# Designing a minibinder for an Aquificales response regulatory domain

The target is a response regulatory domain-containing protein from Aquificales.

Target sequence: MEKVLIIDENLMLNSKIKQLATLAGYEAKIIAFFKEKDLSKIDEFNPDFVIVNLESKRNPVFELIPKIKEKNVKIVGYCGHTRTDLAGKAKEFGVDFVATNGMITSQLPQILEGIKKGIA

Starting binder sequence: NKISLTKKQARELFKRVVKLLRKRAKEAGKKFTKFQEYFIDVIRQMFEKLADDMVFILEQFEKSLKEADPENAEFFKDLIEIFKKELKKFVN

Folding the sequences together gives this model.
């Protein structure tokens, strides 16, 4: 069973993403508050995808992204559609795909399949 | 104005709030949906990590109420009411 780890404290977004992932057959885990000391939890859970809210106010996501990339895990970032600054920064930091909030809450399975097939 | 609890107090408050929230749902002939159980898990993490900032936790519940569909709006209305009432018992 493929696994997704969701790093986001936003109740509505993280719960919807977990719902979509679970319905698509993924094992999904939410860690709402994730700091550098929590990086070992990625090794323990061994996810195929890490999904991060780029607008998080409580998680240092841009400090985390390079360290997560070192673990050879695919990273999906999301933010509001007007936050092209965050989308651009995430691409520079090596995020594998950047979605809008609308895309992540409606098309998550298609995004993950696209990354697996190398088309995203 | 920041409201701070110990980790032990925050855990106790979480358990009490969830117990009362489930009791209210049961009295209405309902169970939490699977989606609402995901909220409970994230709320548990909030209480574990943000015991020192109960105001921020309340703000997140109020934000969620504003964004929720009608079914989940009822859940967050009940959650906010119960949380405020039970929190007062720790800070009086």
């Amino acid at each position: 069973m493929e696994k997704v780890l969701i790093i986001d404290e936003n109740l509505m977004l993280n719960s919807k993403i977990k719902q979509l992932a679970t319905l698509a057959g993924y094992e999904a885990k939410i860690i709402a508050f994730f700091k550098e000391k929590d990086l070992s939890k990625i090794d323990e859970f061994n996810p195929d995808f890490v999904i991060v809210n780029l607008e998080s106010k409580r998680n240092p996501v841009f400090e985390l992204i390079p360290k997560i990339k070192e673990k050879n895990v695919k990273i999906v970032g999301y933010c509001g559609h007007t936050r092209t600054d965050l989308a651009g920064k995430a691409k520079e930091f090596g995020v594998d795909f950047v979605a809008t909030n609308g895309m992540i809450t409606s098309q998550l399975p298609q995004i993950l399949e696209g990354i697996k097939k190398g088309i995203a | 104005n920041k409201i701070s609890l110990t980790k032990k107090q925050a855990r106790e408050l979480f358990k009490r709030v969830v117990k009362l929230l489930r009791k209210r749902a049961k009295e209405a002939g309902k169970k939490f949906t699977k989606f609402q159980e995901y909220f409970i898990d994230v709320i548990r993490q909030m209480f574990e990590k943000l015991a020192d900032d109960m105001v921020f936790i309340l703000e997140q519940f109020e934000k969620s109420l504003k964004e929720a569909d009608p079914e989940n709006a009822e859940f967050f209305k009940d959650l906010i009411e119960i949380f405020k009432k039970e929190l007062k018992k720790f800070v009086n």

All structures and binding outcomes here are computer predictions, not laboratory measurements.

## Round 1

What does F35L/A68F do to the starting binder, our first reference?

Result: The pair is strongly disfavored by the calculation. In the reference, F35 in helix 2 rests against target S15, K16 and Q19, while loop residue A68 just grazes target M12. The variant has no reliable docked position, so the loss of one ring cannot be separated from the addition of another.

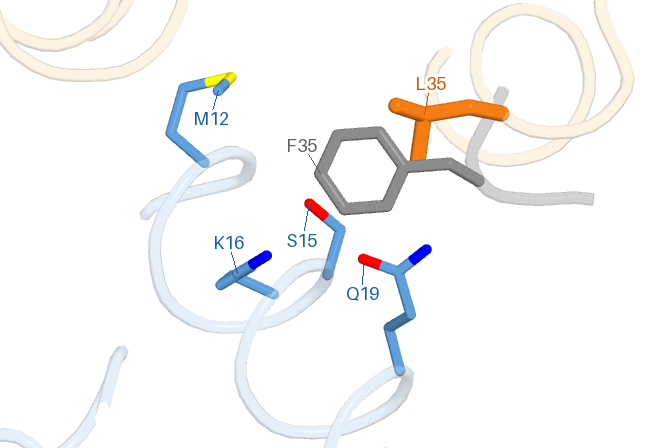
F35L beside target M12, S15, K16 and Q19, with the old side chain gray, the new one orange and target residues blue. In every panel, a dashed line is a polar contact in that particular model; some don't hold up in repeat predictions, and the text doesn't count them.

## Round 2

How does L50R/F76M compare with the reference?

Result: It is predicted to bind more weakly. Loop position 50 still touches target F33, but arginine brings a positive charge close to target R58, and the salt bridge from binder D53 to R58 disappears. In helix 4, M76 lies against target M12, whereas F76 lay against L11. Charge repulsion is a plausible cost, though either edit could contribute.

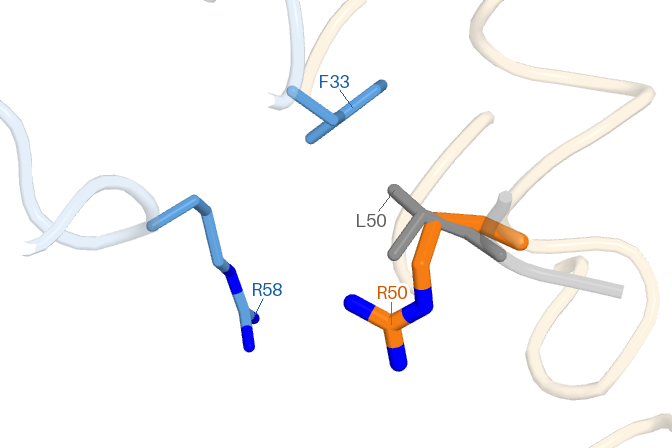
L50R with target F33 and R58.

## Round 3

What happens with F61Y/S64W, both in helix 3?

Result: The calculation strongly disfavors it. Binder F61 and S64 sit at the edge of target L11, with S64 also skimming M12. Both replacements are larger and may crowd this patch, but no dependable complex emerges to confirm that.

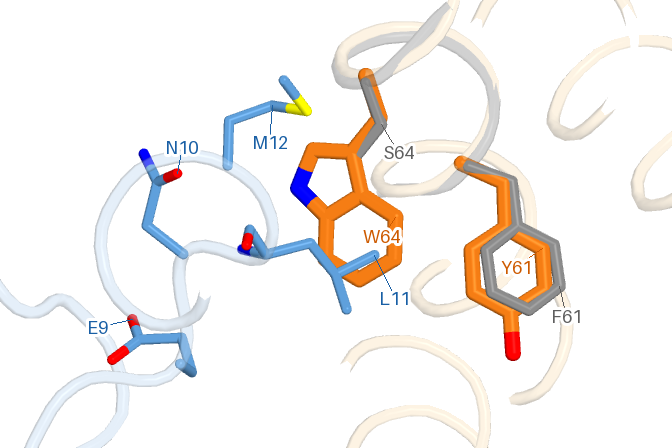
F61Y/S64W laid onto the reference pose, near target E9, N10, L11 and M12.

## Round 4

What is the effect of F56M/K63G, also in helix 3?

Result: Predicted binding is much weaker, and the binder's placement becomes uncertain. F56 originally lies against target R58, while K63 only brushes target N10. Methionine gives up a ring that can pair with arginine's charged group, and glycine tends to destabilize helices. Either could matter.

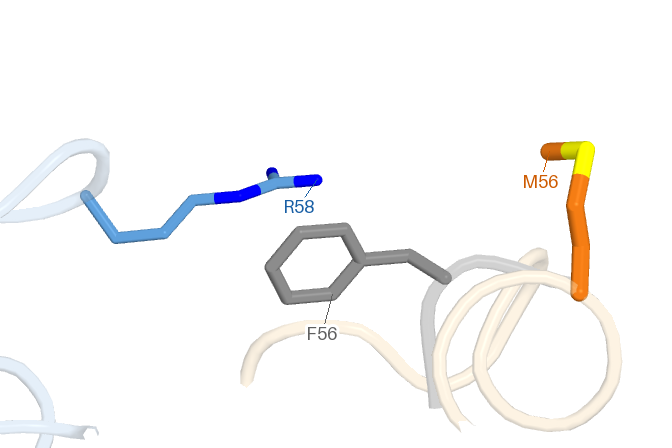
F56M laid onto the reference pose, beside target R58.

## Round 5

How does the binder fare with F35I/F56Y?

Result: This combination is strongly disfavored by the calculation. Isoleucine replaces the ring over target S15, K16 and Q19 with a branched hydrocarbon, and tyrosine adds a hydroxyl to the ring beside target R58. Without a trustworthy pose, the loss cannot be assigned to either edit.

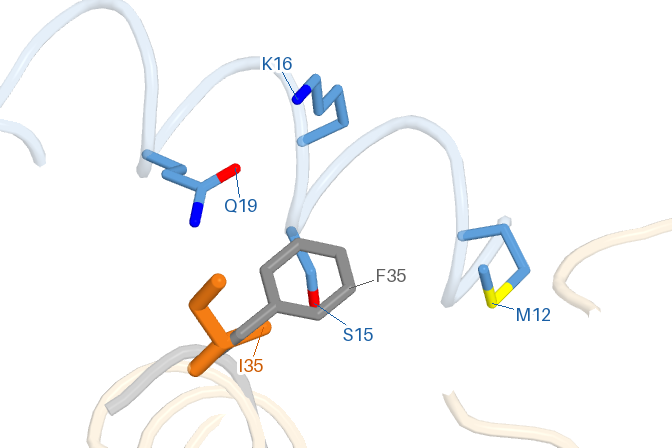
F35I laid onto the reference pose, with target M12, S15, K16 and Q19.

## Round 6

What follows from L50I/V91I?

Result: The variant is predicted to bind far more weakly. Binder L50 touches target F33, while V91 in helix 4 has no lasting contact with the target. Both edits are chemically mild, yet the binder no longer docks convincingly. The contacts do not explain this.

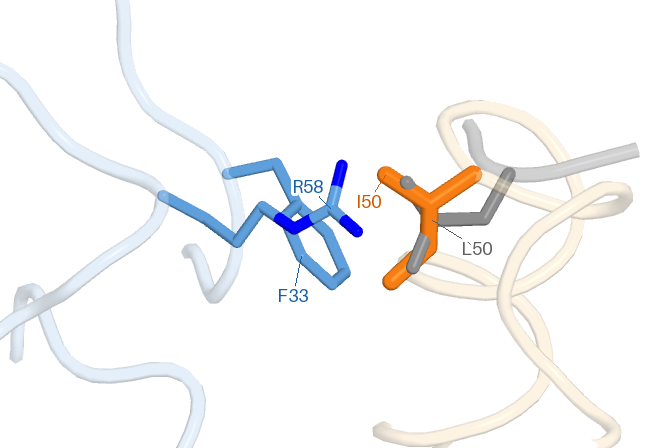
L50I laid onto the reference pose, near target F33 and R58.

## Round 7

What does the calculation make of F35D/K63N?

Result: It strongly disfavors the pair and finds no reliable pose. Aspartate puts a short, charged side chain where F35 covered target S15, K16 and Q19, and asparagine removes a positive charge near target N10. Any attraction between the aspartate and target K16 appears insufficient to offset the other effects.

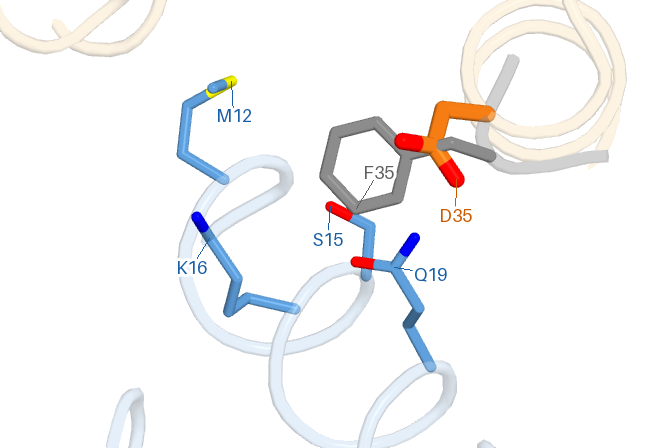
F35D with target M12, S15, K16 and Q19.

## Round 8

How does K34N/E67M, in helices 2 and 3, affect the design?

Result: Much weaker binding is predicted, with no settled arrangement of the chains. Binder K34 only grazes target T22, and E67 only grazes target N10 and M12. Such light contacts offer little explanation for so large a loss.

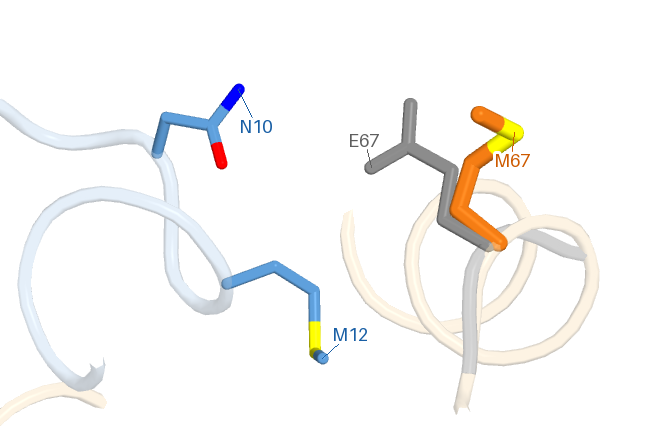
E67M laid onto the reference pose, near target N10 and M12.

## Round 9

What comes of Y38L/F56L?

Result: The calculation strongly disfavors these edits. Binder Y38 in helix 2 lies along target S15, K18 and Q19, and F56 meets target R58. Leucine offers less surface than either ring, but the variant's pose is too uncertain to show which site suffers.

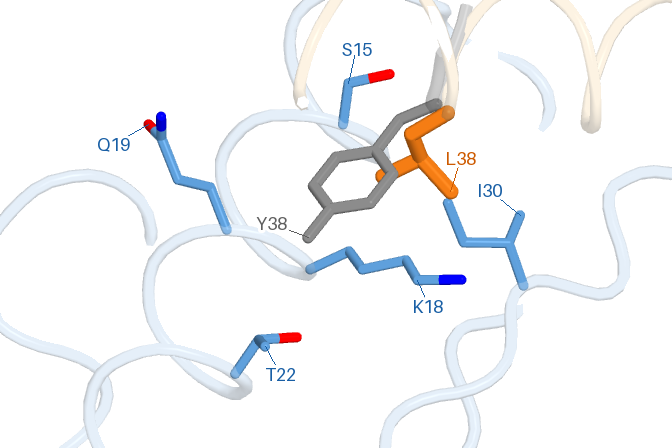
Y38L laid onto the reference pose, with target S15, K18, Q19, T22 and I30.

## Round 10

What does the single edit F39Q in helix 2 do?

Result: It is predicted to bind much more tightly and becomes the reference. F39 pressed against target L11, M12 and S15, whereas Q39 touches them only lightly. Elsewhere, binder V42 gains contact with target N14, and binder S64 with target M12.

The gain belongs to this edit alone. One reading is that a slimmer, polar side chain suits the space beside S15 and lets neighboring residues settle against the target.

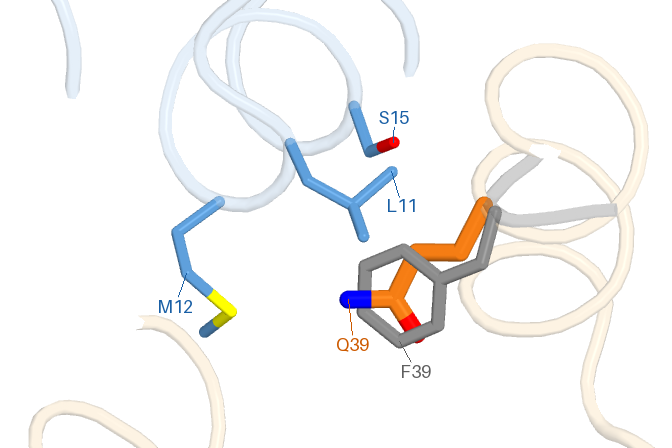
F39Q with target L11, M12 and S15.

## Round 11

How does F35Q/F56Y perform on the reference carrying Q39?

Result: The pair is favored by the calculation and is carried forward. Q35 gives up the ring's contacts with target K16 and Q19 but forms a hydrogen bond to S15. Binder Q39 now hydrogen-bonds to S15 too, and Y56 keeps the contact with target R58. Binder S64 shifts from target M12 to L11, and V42 loses touch with target N14.

Amides plausibly suit the serine hydroxyl. F56Y also appeared in round 5, but both its partner and the background differ, so neither edit is isolated.

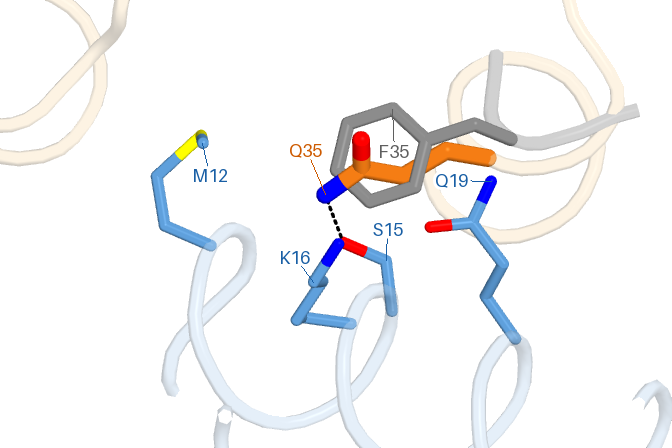
F35Q with target M12, S15, K16 and Q19.

## Round 12

What happens when helix 3 takes S64L alone?

Result: The binder is predicted to bind far more weakly. S64 touches target L11, and leucine reaches both L11 and M12. Binder Q39 also gains contact with L11, but binder A68 loses M12. Although leucine matches this hydrophobic patch chemically, its bulk may disturb the fit. That would agree with round 3, which included tryptophan here.

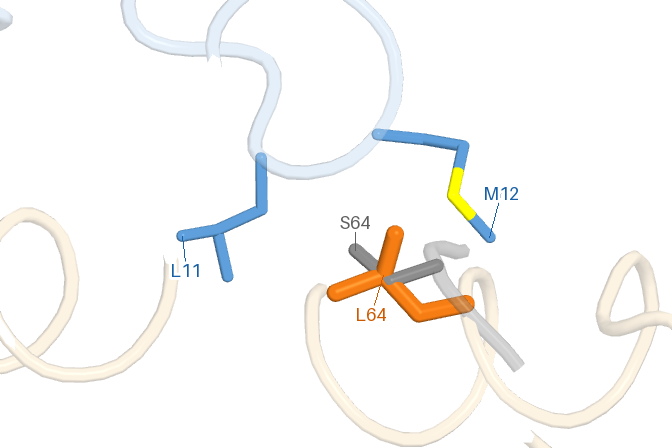
S64L beside target L11 and M12.

## Round 13

How does K49R/L50K, at the end of helix 2, compare?

Result: It is disfavored by the calculation. Like K49, R49 touches target F33 and sits near positively charged K41. It adds a hydrogen bond to the F33 backbone and a salt bridge to target D38, but also approaches target K37. Binder K50 keeps the F33 contact while bringing its charge near target R58. As in round 2, repulsion may outweigh the useful contacts.

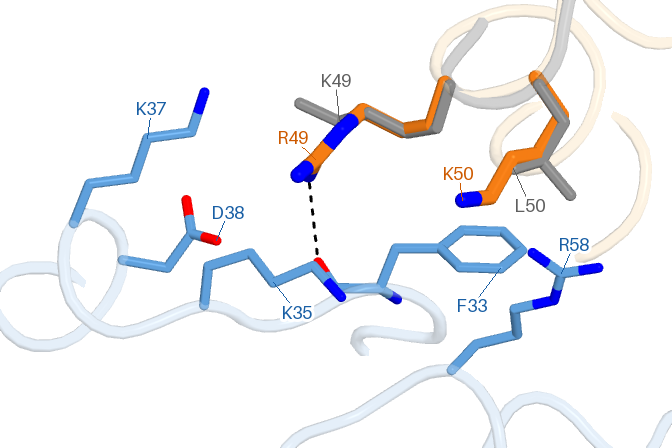
K49R/L50K with target F33, K35, K37, D38 and R58.

## Round 14

What is the effect of Q35M/Y56R?

Result: Predicted binding is far weaker, and no credible pose remains. Methionine cannot reproduce the amide hydrogen bond from binder Q35 to target S15. Arginine replaces the ring beside target R58 with a like charge. Both are reasonable suspects.

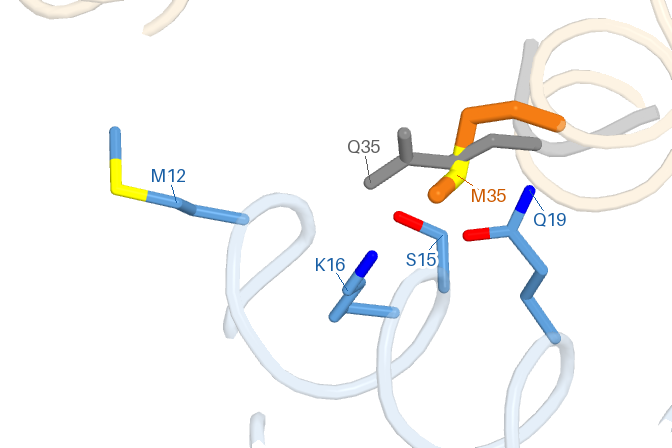
Q35M with target M12, S15, K16 and Q19.

## Round 15

How does the design respond to Q39E/A68V?

Result: The calculation strongly disfavors it and cannot place the binder reliably. Glutamate resembles Q39 in shape, but brings a charge to target S15 and loses the amide's ability to donate hydrogen bonds. Valine enlarges binder A68, which already rests on target M12. A partly buried charge or crowding could be responsible.

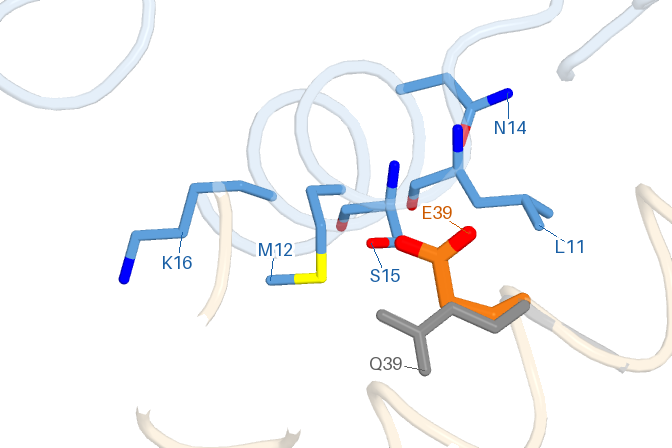
Q39E laid onto the reference pose, with target L11, M12, N14, S15 and K16.

## Round 16

What does F61W do by itself?

Result: This variant is predicted to bind more weakly. F61 sits against target L11 in the reference, but the larger tryptophan hardly reaches it, and binder S64 loses its L11 contact as well. The bigger ring probably fits this site less well.

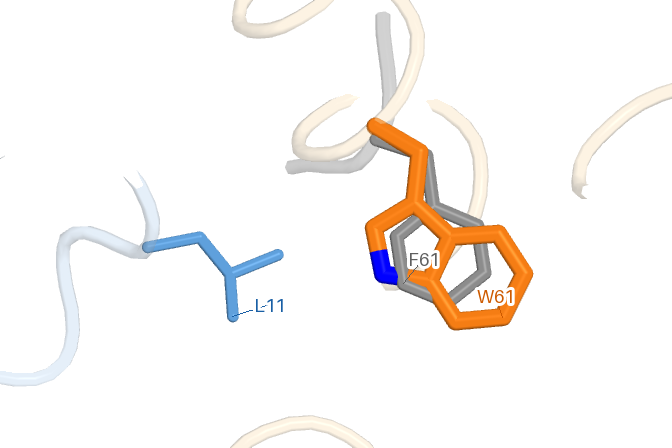
F61W beside target L11.

## Round 17

Where does Y38I/Q60N leave the design?

Result: Predicted binding is essentially unchanged, and the reference stays. I38 retains the tyrosine's contacts with target S15, K18 and Q19. In helix 3, Q60 only skimmed target L11, while N60 hydrogen-bonds to the target E9 backbone. Binder Q39 gains a hydrogen bond to the L11 backbone, but binder Q45 and S64 lose packing against target A32 and L11, respectively. The gains and losses may cancel, and position 38 appears not to require a ring in this setting.

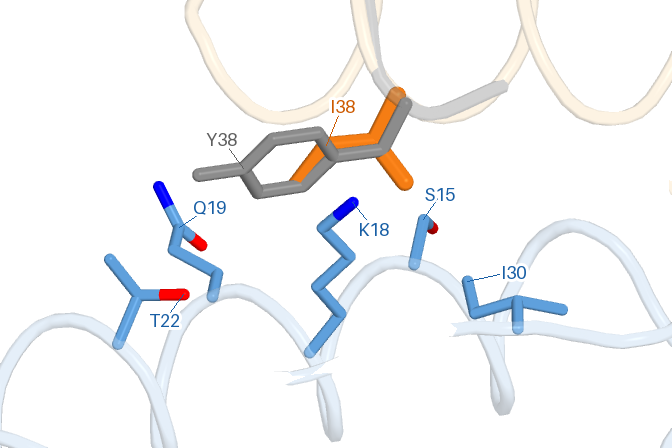
Y38I with target S15, K18, Q19, T22 and I30.

## Round 18

What happens with V42S/L50V?

Result: The pair is predicted to bind more tightly and becomes the reference. In helix 2, V42 lay against target L11 and I30, whereas S42 hydrogen-bonds to target N14. V50 preserves the contact with target F33, which binder Y56 now also reaches. Serine may suit the neighboring asparagine, and the smaller valine may leave room for Y56, though the edits' separate contributions are unknown.

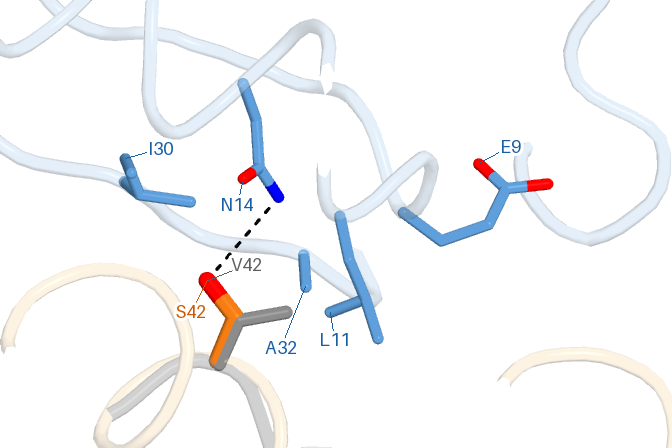
V42S with target E9, L11, N14, I30 and A32.

## The resulting design

The best design is the round 18 variant, which carries F35Q/F39Q/V42S/L50V/F56Y. It is predicted to bind much more tightly than the starting binder, with a confidently modelled interface.

Final binder sequence: NKISLTKKQARELFKRVVKLLRKRAKEAGKKFTKQQEYQIDSIRQMFEKVADDMVYILEQFEKSLKEADPENAEFFKDLIEIFKKELKKFVN

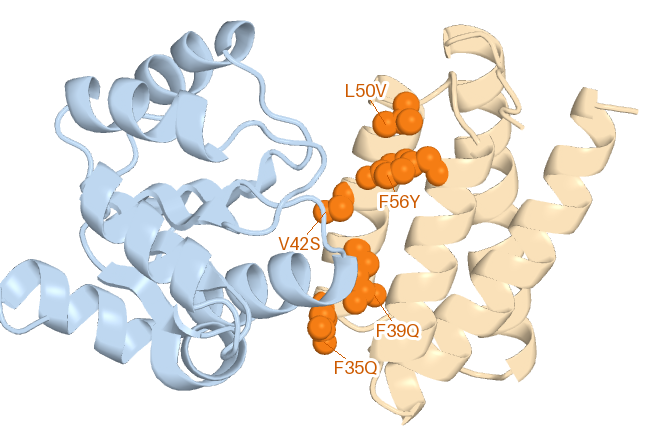
The final complex, with the target pale blue, the binder pale orange and side chains that differ from the start as orange spheres.

## What the predictions favor against this target

Facing target N14 and S15, the predictions favor neutral, polar side chains on binder helix 2: Q35, Q39 and S42. The evidence is clearest for Q39, since the others arrived in paired edits. Nearby, position 38 supplies packing against target S15, K18 and Q19, with tyrosine or, alongside Q60N, isoleucine.

Around target L11 and M12, the favored design uses hydrophobic I43, M46, F61 and F76, with small residues at 64 and 68. Binder N72 also touches M12, and E67 hydrogen-bonds to target N10. Avoid extra bulk here, as both S64L and F61W weaken predicted binding on their own.

Binder Q45 hydrogen-bonds to the backbone of target I30 and A32, while M46, K49, V50 and Y56 surround target F33. Beside target R58, the predictions favor keeping acidic D53 and an aromatic ring at 56, although neither is tested alone. Avoid positive charge at binder positions 50 and 56, since every variant that introduces it is disfavored, albeit always together with another edit.